# Side-chain changes in a minibinder against an *Astyanax mexicanus* CARD domain-containing protein

The surface that the binder covers on the CARD domain-containing protein of *Astyanax mexicanus* is largely helical, mixing arginines and lysines with serines and aliphatic side chains. The binder is a 65-residue, three-helix minibinder. All complexes here are computer models, and all outcomes are predicted, not measured.

Target sequence: MCEPCLRSLRQRRVSLVDKLERHIDSLVDLLVAKNVFTRDDREEILYEKGPRGKVRKVLDILECKGEEAARIFISASSQLKESDSKTIDQAPKQTTGGLTK

Starting binder: SEEEEMIREGRRLLRKIRKIIKNEGASPEELEKAIEEFAVSAQLLYLLFDDAYKELAAIMAEAEQ

Co-folded model of the target and the binder:
């Protein structure tokens, strides 16, 4: 399958906006720290009114960044949700790292 | 629902991985891509739905049989 991460982001856009709006500031900071977003990208996102608009802008920018950026975004978003949870033991991404069969 | 749809997709992808492993003619690249596709699906399911962690655990346990 070509570009499964970007395809999934398109398919789940509405759910992603709903789930990520409360985490958007932290997520943008994390993606800048991971060198997925530039300072210019961050300024463009911050120009948006309100957290839902910021999430939509993030998703639009990821379309231009490519598949690897989308993969890092998904992983970073999952990590932020995990840190917000009472049960923090295992994230699904760990199974990928442990399953090479 | 969207959650049920994503769970079904996760199970389909995991079955795809199992078929690749059992098919000794499959390339390492084919397996790596299938594993990555499943990993993305699982991360999204975990991200989007609060109760999905238990479903992912069940899917993983099924795969080890």
């Amino acid at each position: 399958m070509c570009e499964p991460c970007l395809r999934s982001l398109r398919q789940r856009r509405v759910s992603l906006v709903d789930k990520l709006e409360r985490h958007i500031d932290s997520l943008v900071d994390l993606l800048v720290a991971k060198n997925v977003f530039t300072r210019d990208d961050r300024e463009e996102i911050l120009y948006e009114k309100g957290p839902r608009g910021k999430v939509r802008k993030v998703l639009d920018i990821l379309e231009c960044k490519g598949e690897e950026a989308a993969r890092i975004f998904i992983s970073a978003s999952s990590q932020l949700k995990e840190s917000d949870s009472k049960t923090i033991d295992q994230a699904p991404k760990q199974t990928t790292g442990g399953l090479t069969k | 629902s969207e959650e049920e749809e994503m769970i079904r997709e996760g199970r389909r992808l995991l079955r795809k991985i199992r078929k690749i492993i059992k098919n000794e003619g499959a390339s390492p690249e084919e397996l790596e891509k299938a594993i990555e596709e499943f990993a993305v699906s699982a991360q999204l399911l975990y991200l989007l739905f609060d109760d999905a962690y238990k479903e992912l655990a069940a899917i993983m346990a099924e795969a080890e049989q």

Initially, the binder's first helix meets target Arg12 through Glu2, Glu5 and Met6. Its second runs from Glu36, against target Arg71, to Leu48, against target Arg12, Ser15 and Leu16. On the third, Asp50 pairs with target Lys19 and Lys81. Each trial alters the incumbent, the best design so far, and is compared with it.

## 1. p.Leu47Val

The change p.Leu47Val is predicted to strengthen binding. Leucine at this second-helix position rests on target Ser77 alone, whereas valine touches Leu20, Ser77 and Ser78 and forms a backbone hydrogen bond to Lys81. The shorter side chain may let the helix settle closer, although binder Gln43 loses its backbone hydrogen bond to target Ser78. The variant becomes the incumbent.

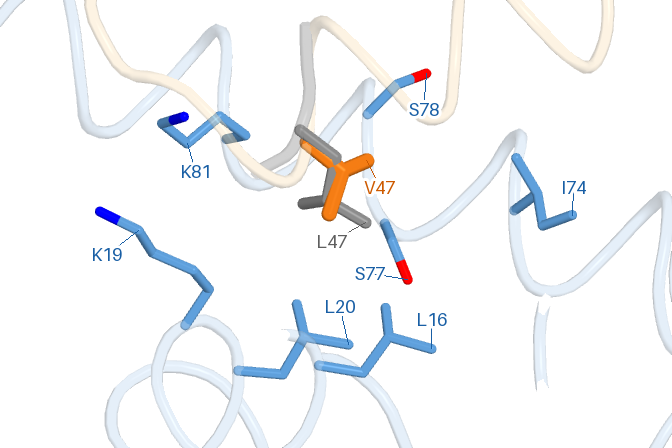
The p.Leu47Val site with target Leu20, Ser77, Ser78 and Lys81, showing the old side chain in gray, the new in orange and target residues in blue. Only one of the repeated predictions is pictured each time, with dashes for its possible hydrogen bonds; the description keeps to bonds found in a majority of the models.

## 2. p.Glu36Pro

With p.Glu36Pro, the design scores far below the incumbent. Binder Glu36 lies near the like charge of target Glu68, but it packs against and forms a salt bridge with Arg71. Proline keeps no stable contact and, lacking an amide hydrogen, may also disturb the second helix.

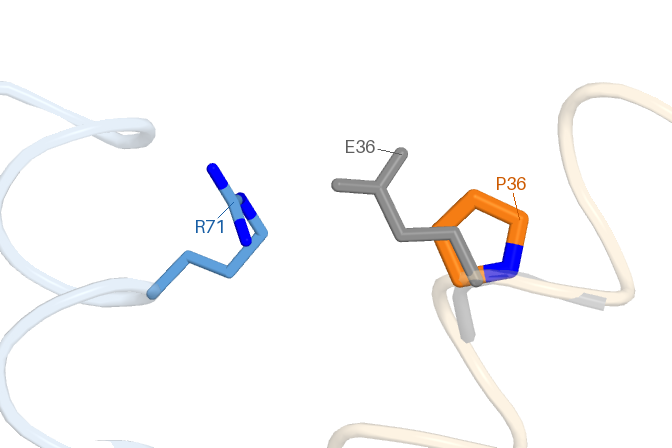
The p.Glu36Pro site beside target Arg71.

## 3. p.Glu5Leu

The first-helix change p.Glu5Leu is predicted to weaken binding. Leucine cannot replace the glutamate's salt bridge to target Arg12 and finds no lasting contact. Binder Glu2 also stops packing on that arginine, suggesting that the two glutamates hold it cooperatively.

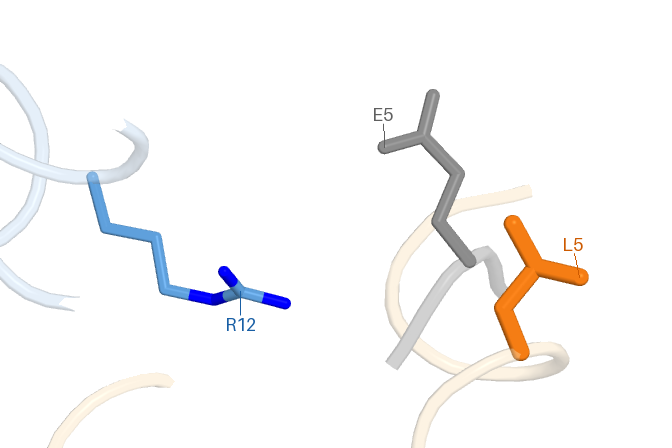
The p.Glu5Leu site beside target Arg12.

## 4. p.Ala57Met

The p.Ala57Met variant scores above the incumbent and replaces it. Neither residue at this third-helix position holds a contact with the target, although binder Val40 newly packs on target Arg71. Methionine might adjust the packing of the binder's own helices, but the contacts give no direct explanation.

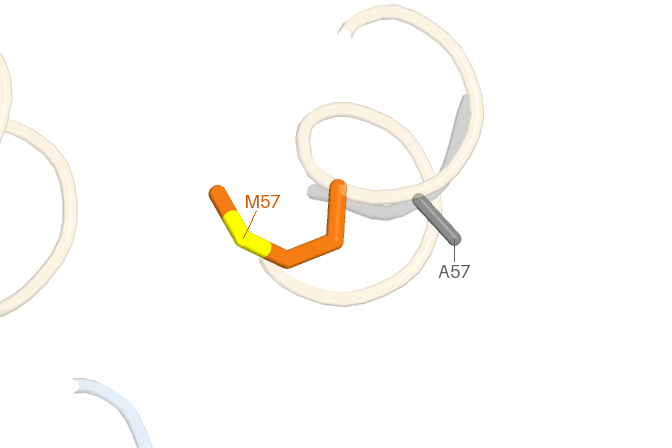
The p.Ala57Met site, with the old binder laid onto the new pose and no target residue near enough to draw.

## 5. p.Met6Phe

Introducing p.Met6Phe is predicted to weaken binding greatly. Both side chains pack on target Arg12 from the first helix, so the contacts do not account for the loss. A rigid ring may fit less readily than flexible methionine.

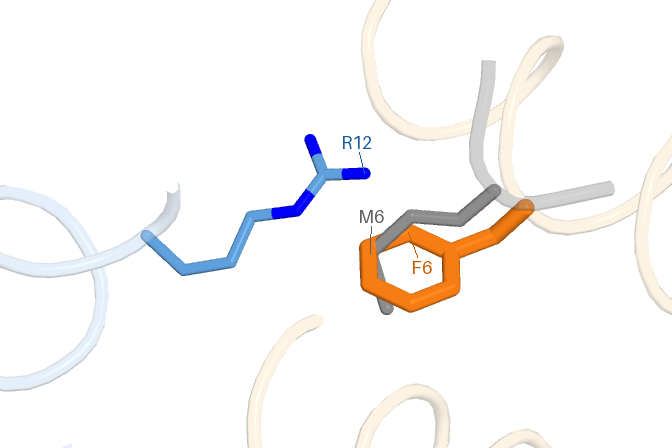
The p.Met6Phe site beside target Arg12.

## 6. p.Leu44Tyr

The design carrying p.Leu44Tyr scores far below the incumbent. Binder Leu44, in the second helix, makes a nonpolar contact with target Ile74. With tyrosine, the binder cannot be placed reliably, so its new contacts are unknown. The larger, hydroxyl-bearing ring plausibly exceeds the available space.

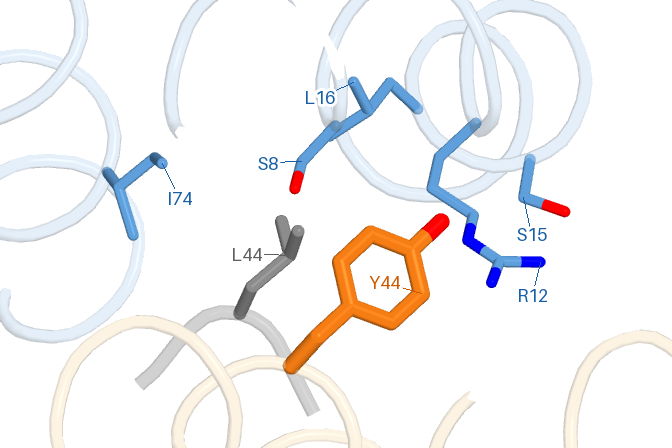
The p.Leu44Tyr variant laid onto the earlier pose, near target Ser8, Arg12, Leu16 and Ile74.

## 7. p.Glu36Pro

Tried on the incumbent that now carries Met57, p.Glu36Pro is again predicted to weaken binding sharply. The packing and salt bridge with target Arg71 disappear as before, and proline offers nothing in exchange.

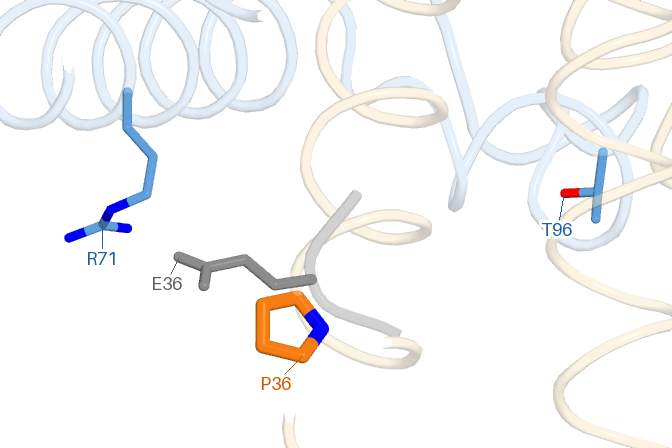
The p.Glu36Pro site with target Arg71 and Thr96.

## 8. p.Leu13Met

The change p.Leu13Met leaves predicted binding essentially unaltered. Neither side chain engages the target consistently from this first-helix position, and their similar size and hydrophobicity probably make the exchange harmless. The incumbent retains leucine.

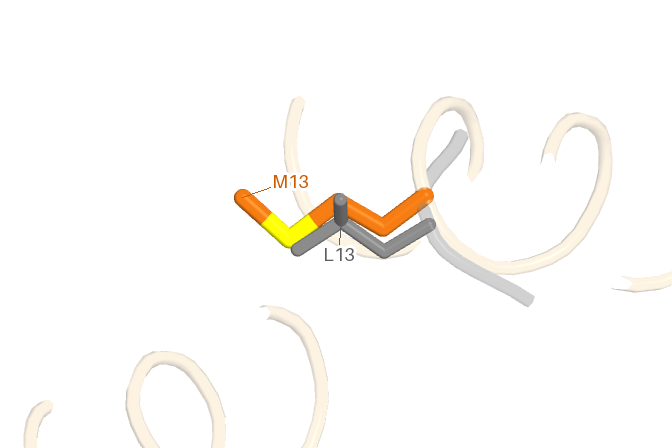
The p.Leu13Met site, with no target residue close enough to appear.

## 9. p.Glu2Asp

With p.Glu2Asp, the binder scores below the incumbent. Aspartate preserves the packing and salt bridge with target Arg12 but loses the hydrogen bond to Ser15. Being one methylene shorter, it apparently cannot reach both partners from the start of the first helix.

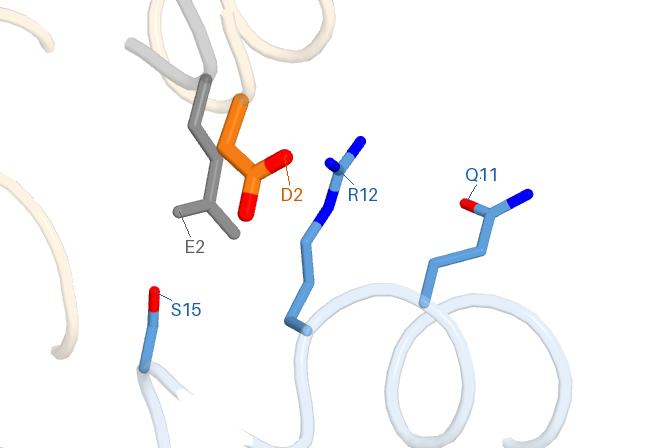
The p.Glu2Asp site with target Gln11, Arg12 and Ser15.

## 10. p.Gln43Asn + p.Leu44Gln

Together, p.Gln43Asn + p.Leu44Gln are predicted to weaken binding severely. In the incumbent's second helix, Gln43 lies against target Ser75, Ser78 and Pro92 and hydrogen-bonds to the backbone of Lys93, while Leu44 covers target Ile74. The variant yields no dependable placement. Shortening one side chain and making the other polar could each be costly, and their effects cannot be separated.

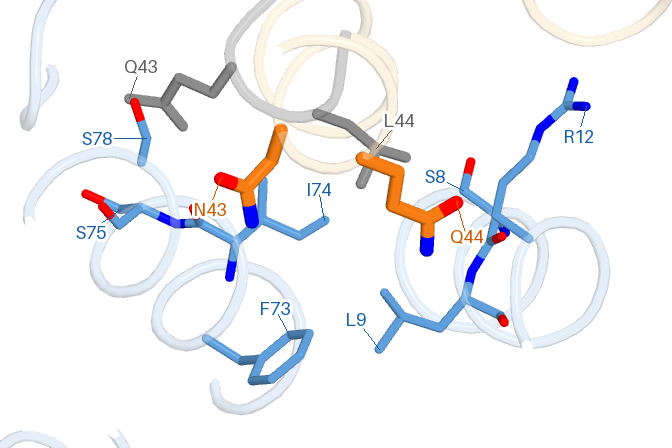
The p.Gln43Asn + p.Leu44Gln variant laid onto the earlier pose, near target Arg12, Ile74, Ser75 and Ser78.

## 11. p.Glu2Thr + p.Gln43Ser

The pair p.Glu2Thr + p.Gln43Ser scores far below the incumbent. Threonine only grazes target Arg12, giving up the salt bridge and the hydrogen bond to Ser15. Serine merely brushes target Ile74 and Ser78 in place of glutamine's broader contacts. Binder Glu5 also loses its bridge to target Arg12, and binder Leu48 its packing on target Lys19. Both shorter side chains seem to lack reach, but neither can be blamed alone.

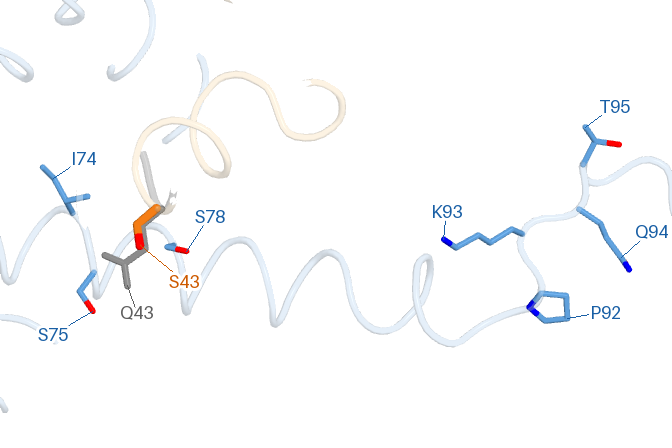
The p.Gln43Ser site with target Ile74, Ser75, Ser78, Pro92 and Lys93.

## 12. p.Leu48Asp

A large drop in predicted binding follows p.Leu48Asp. At the end of the second helix, leucine nestles among target Arg12, Ser15, Leu16 and Lys19; with aspartate, the docking becomes uncertain. Despite the nearby positive charges, the site probably suits a nonpolar group, which can lie against Leu16 and the hydrocarbon stems of the basic residues.

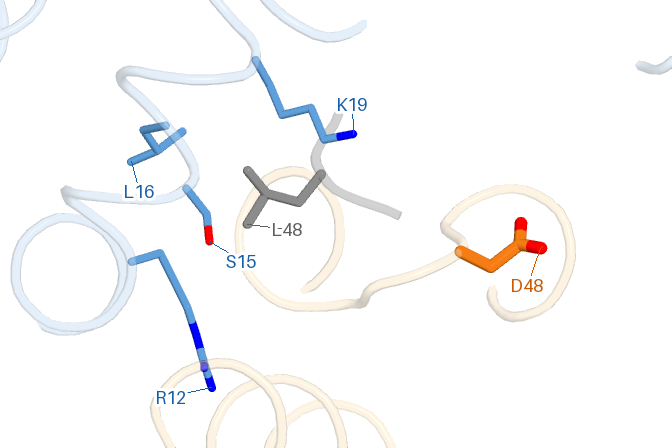
The p.Leu48Asp variant laid onto the earlier pose, among target Arg12, Ser15, Leu16 and Lys19.

## 13. p.Gln43Val

The p.Gln43Val design scores below the incumbent. Valine packs on target Ile74 but abandons Ser75, Ser78, Pro92 and the hydrogen bond to Lys93. Binder Val40, Tyr46 and Val47 also lose their respective contacts with target Ile74, Glu82 and Leu20. Glutamine's length and amide may therefore help seat the whole second helix.

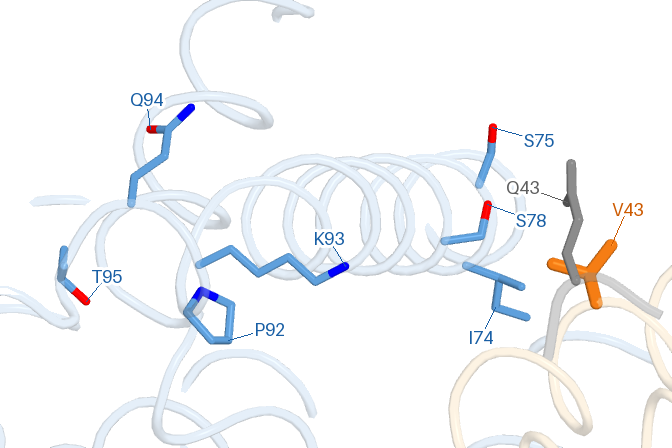
The p.Gln43Val site with target Ile74, Ser75, Ser78, Pro92 and Lys93.

## 14. p.Glu36Phe

Predicted binding weakens markedly with p.Glu36Phe. The ring establishes no persistent contact in place of the salt bridge to target Arg71, and binder Val40 comes away from target Ile74. Since phenylalanine suits a helix better than proline does, the missing charge pair is the likeliest common cause at this position.

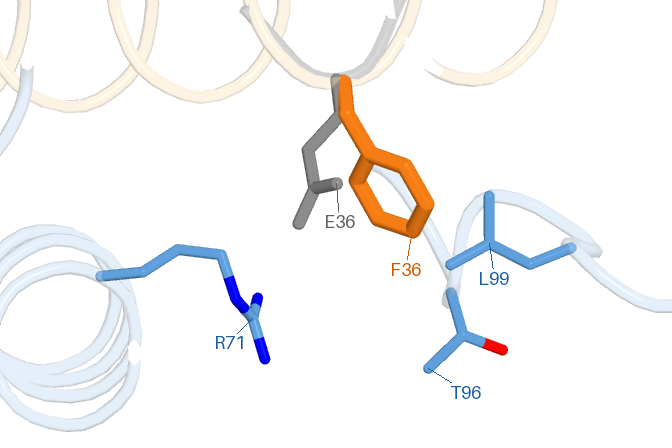
The p.Glu36Phe site with target Arg71, Thr96 and Leu99.

## 15. p.Val47Phe

The change p.Val47Phe scores far below the incumbent. Phenylalanine keeps valine's contacts with target Leu20, Ser77 and Lys81, including the backbone hydrogen bond, and adds Leu16, Lys19 and His23. However, both it and binder Gln43 lose their packing on target Ser78. Together with the leucine comparison, this suggests that bulk here props the helix away, even while touching more residues.

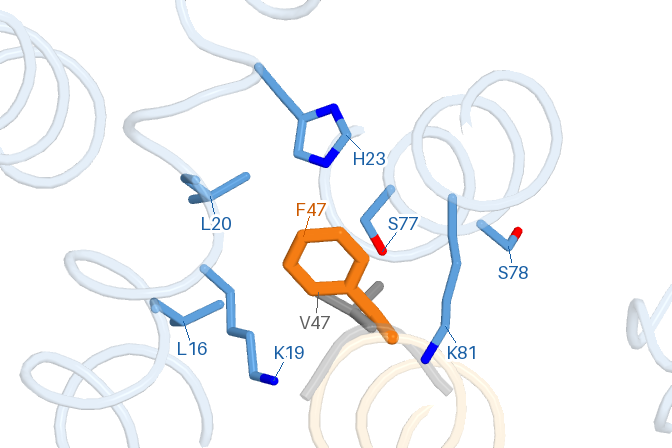
The p.Val47Phe site with target Leu16, Lys19, Leu20, His23, Ser77, Ser78 and Lys81.

## 16. p.Leu48Gln

With p.Leu48Gln, binding is predicted to weaken substantially. Leucine's fit among target Arg12, Ser15, Leu16 and Lys19 gives way to a complex with no trustworthy arrangement. Because neutral glutamine fares poorly as aspartate does, lost hydrophobic packing is a likelier explanation than charge alone.

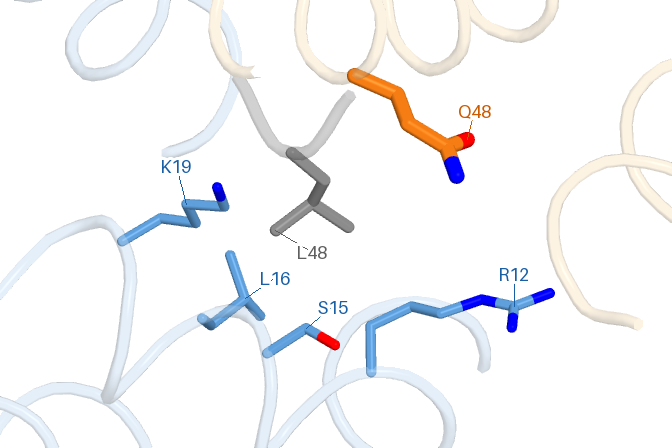
The p.Leu48Gln variant laid onto the earlier pose, among target Arg12, Ser15, Leu16 and Lys19.

## 17. p.Asp50Glu + p.Glu64Leu

The combination p.Asp50Glu + p.Glu64Leu scores above the incumbent and succeeds it. Binder Asp50 no longer holds its initial salt bridges by this stage, and neither third-helix position contacts the target steadily before or after the change. Glutamate favors helices more than aspartate does, which might contribute, but the contacts leave the gain unexplained and neither change is tested alone.

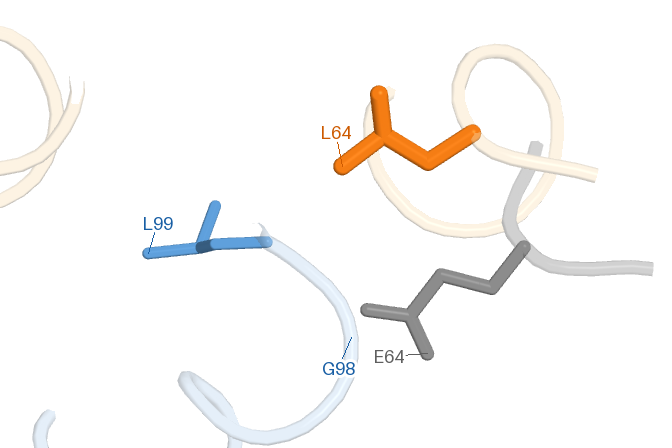
The p.Glu64Leu site with target Gly98 and Leu99.

## The final design and what the target favors

The best design carries p.Leu47Val + p.Asp50Glu + p.Ala57Met + p.Glu64Leu. It scores far above the starting binder, and its interface is modeled with confidence.

Final binder: SEEEEMIREGRRLLRKIRKIIKNEGASPEELEKAIEEFAVSAQLLYVLFEDAYKELMAIMAEALQ

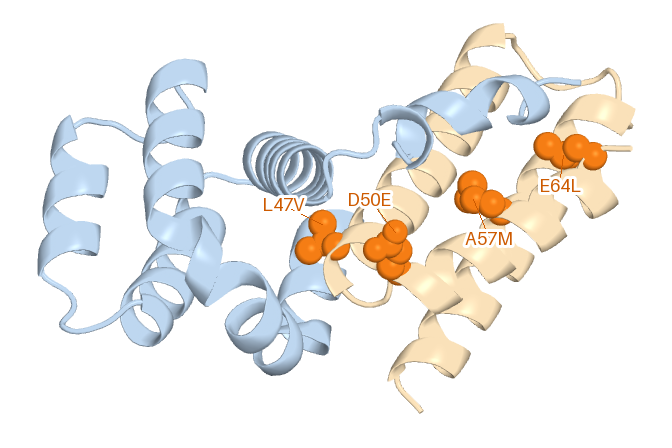
The final complex, with the target in pale blue, the binder in pale orange and side chains that differ from the start as orange spheres.

The predictions favor acidic side chains opposite the target's arginines: binder Glu2 and Glu5 at Arg12, and binder Glu36 at Arg71. Position 2 appears to need glutamate's length to reach target Ser15 as well, and position 6 prefers methionine to phenylalanine.

Along the binder's second helix, they favor modestly sized aliphatic residues: Leu44 on target Ile74, compact Val47 against target Leu20, Ser77, Ser78 and Lys81, and Leu48 among target Arg12, Ser15, Leu16 and Lys19. Position 43 does best with long, polar glutamine beside target Ser75 and Ser78. Binder Val40, Tyr46 and Tyr53 complete the interface but are untested, while the retained third-helix changes help without evident direct contact.

The changes to avoid, according to the models, are removing the acidic partners, shortening position 2 or 43, making position 48 polar, and introducing aromatic rings at binder positions 6, 36, 44 or 47.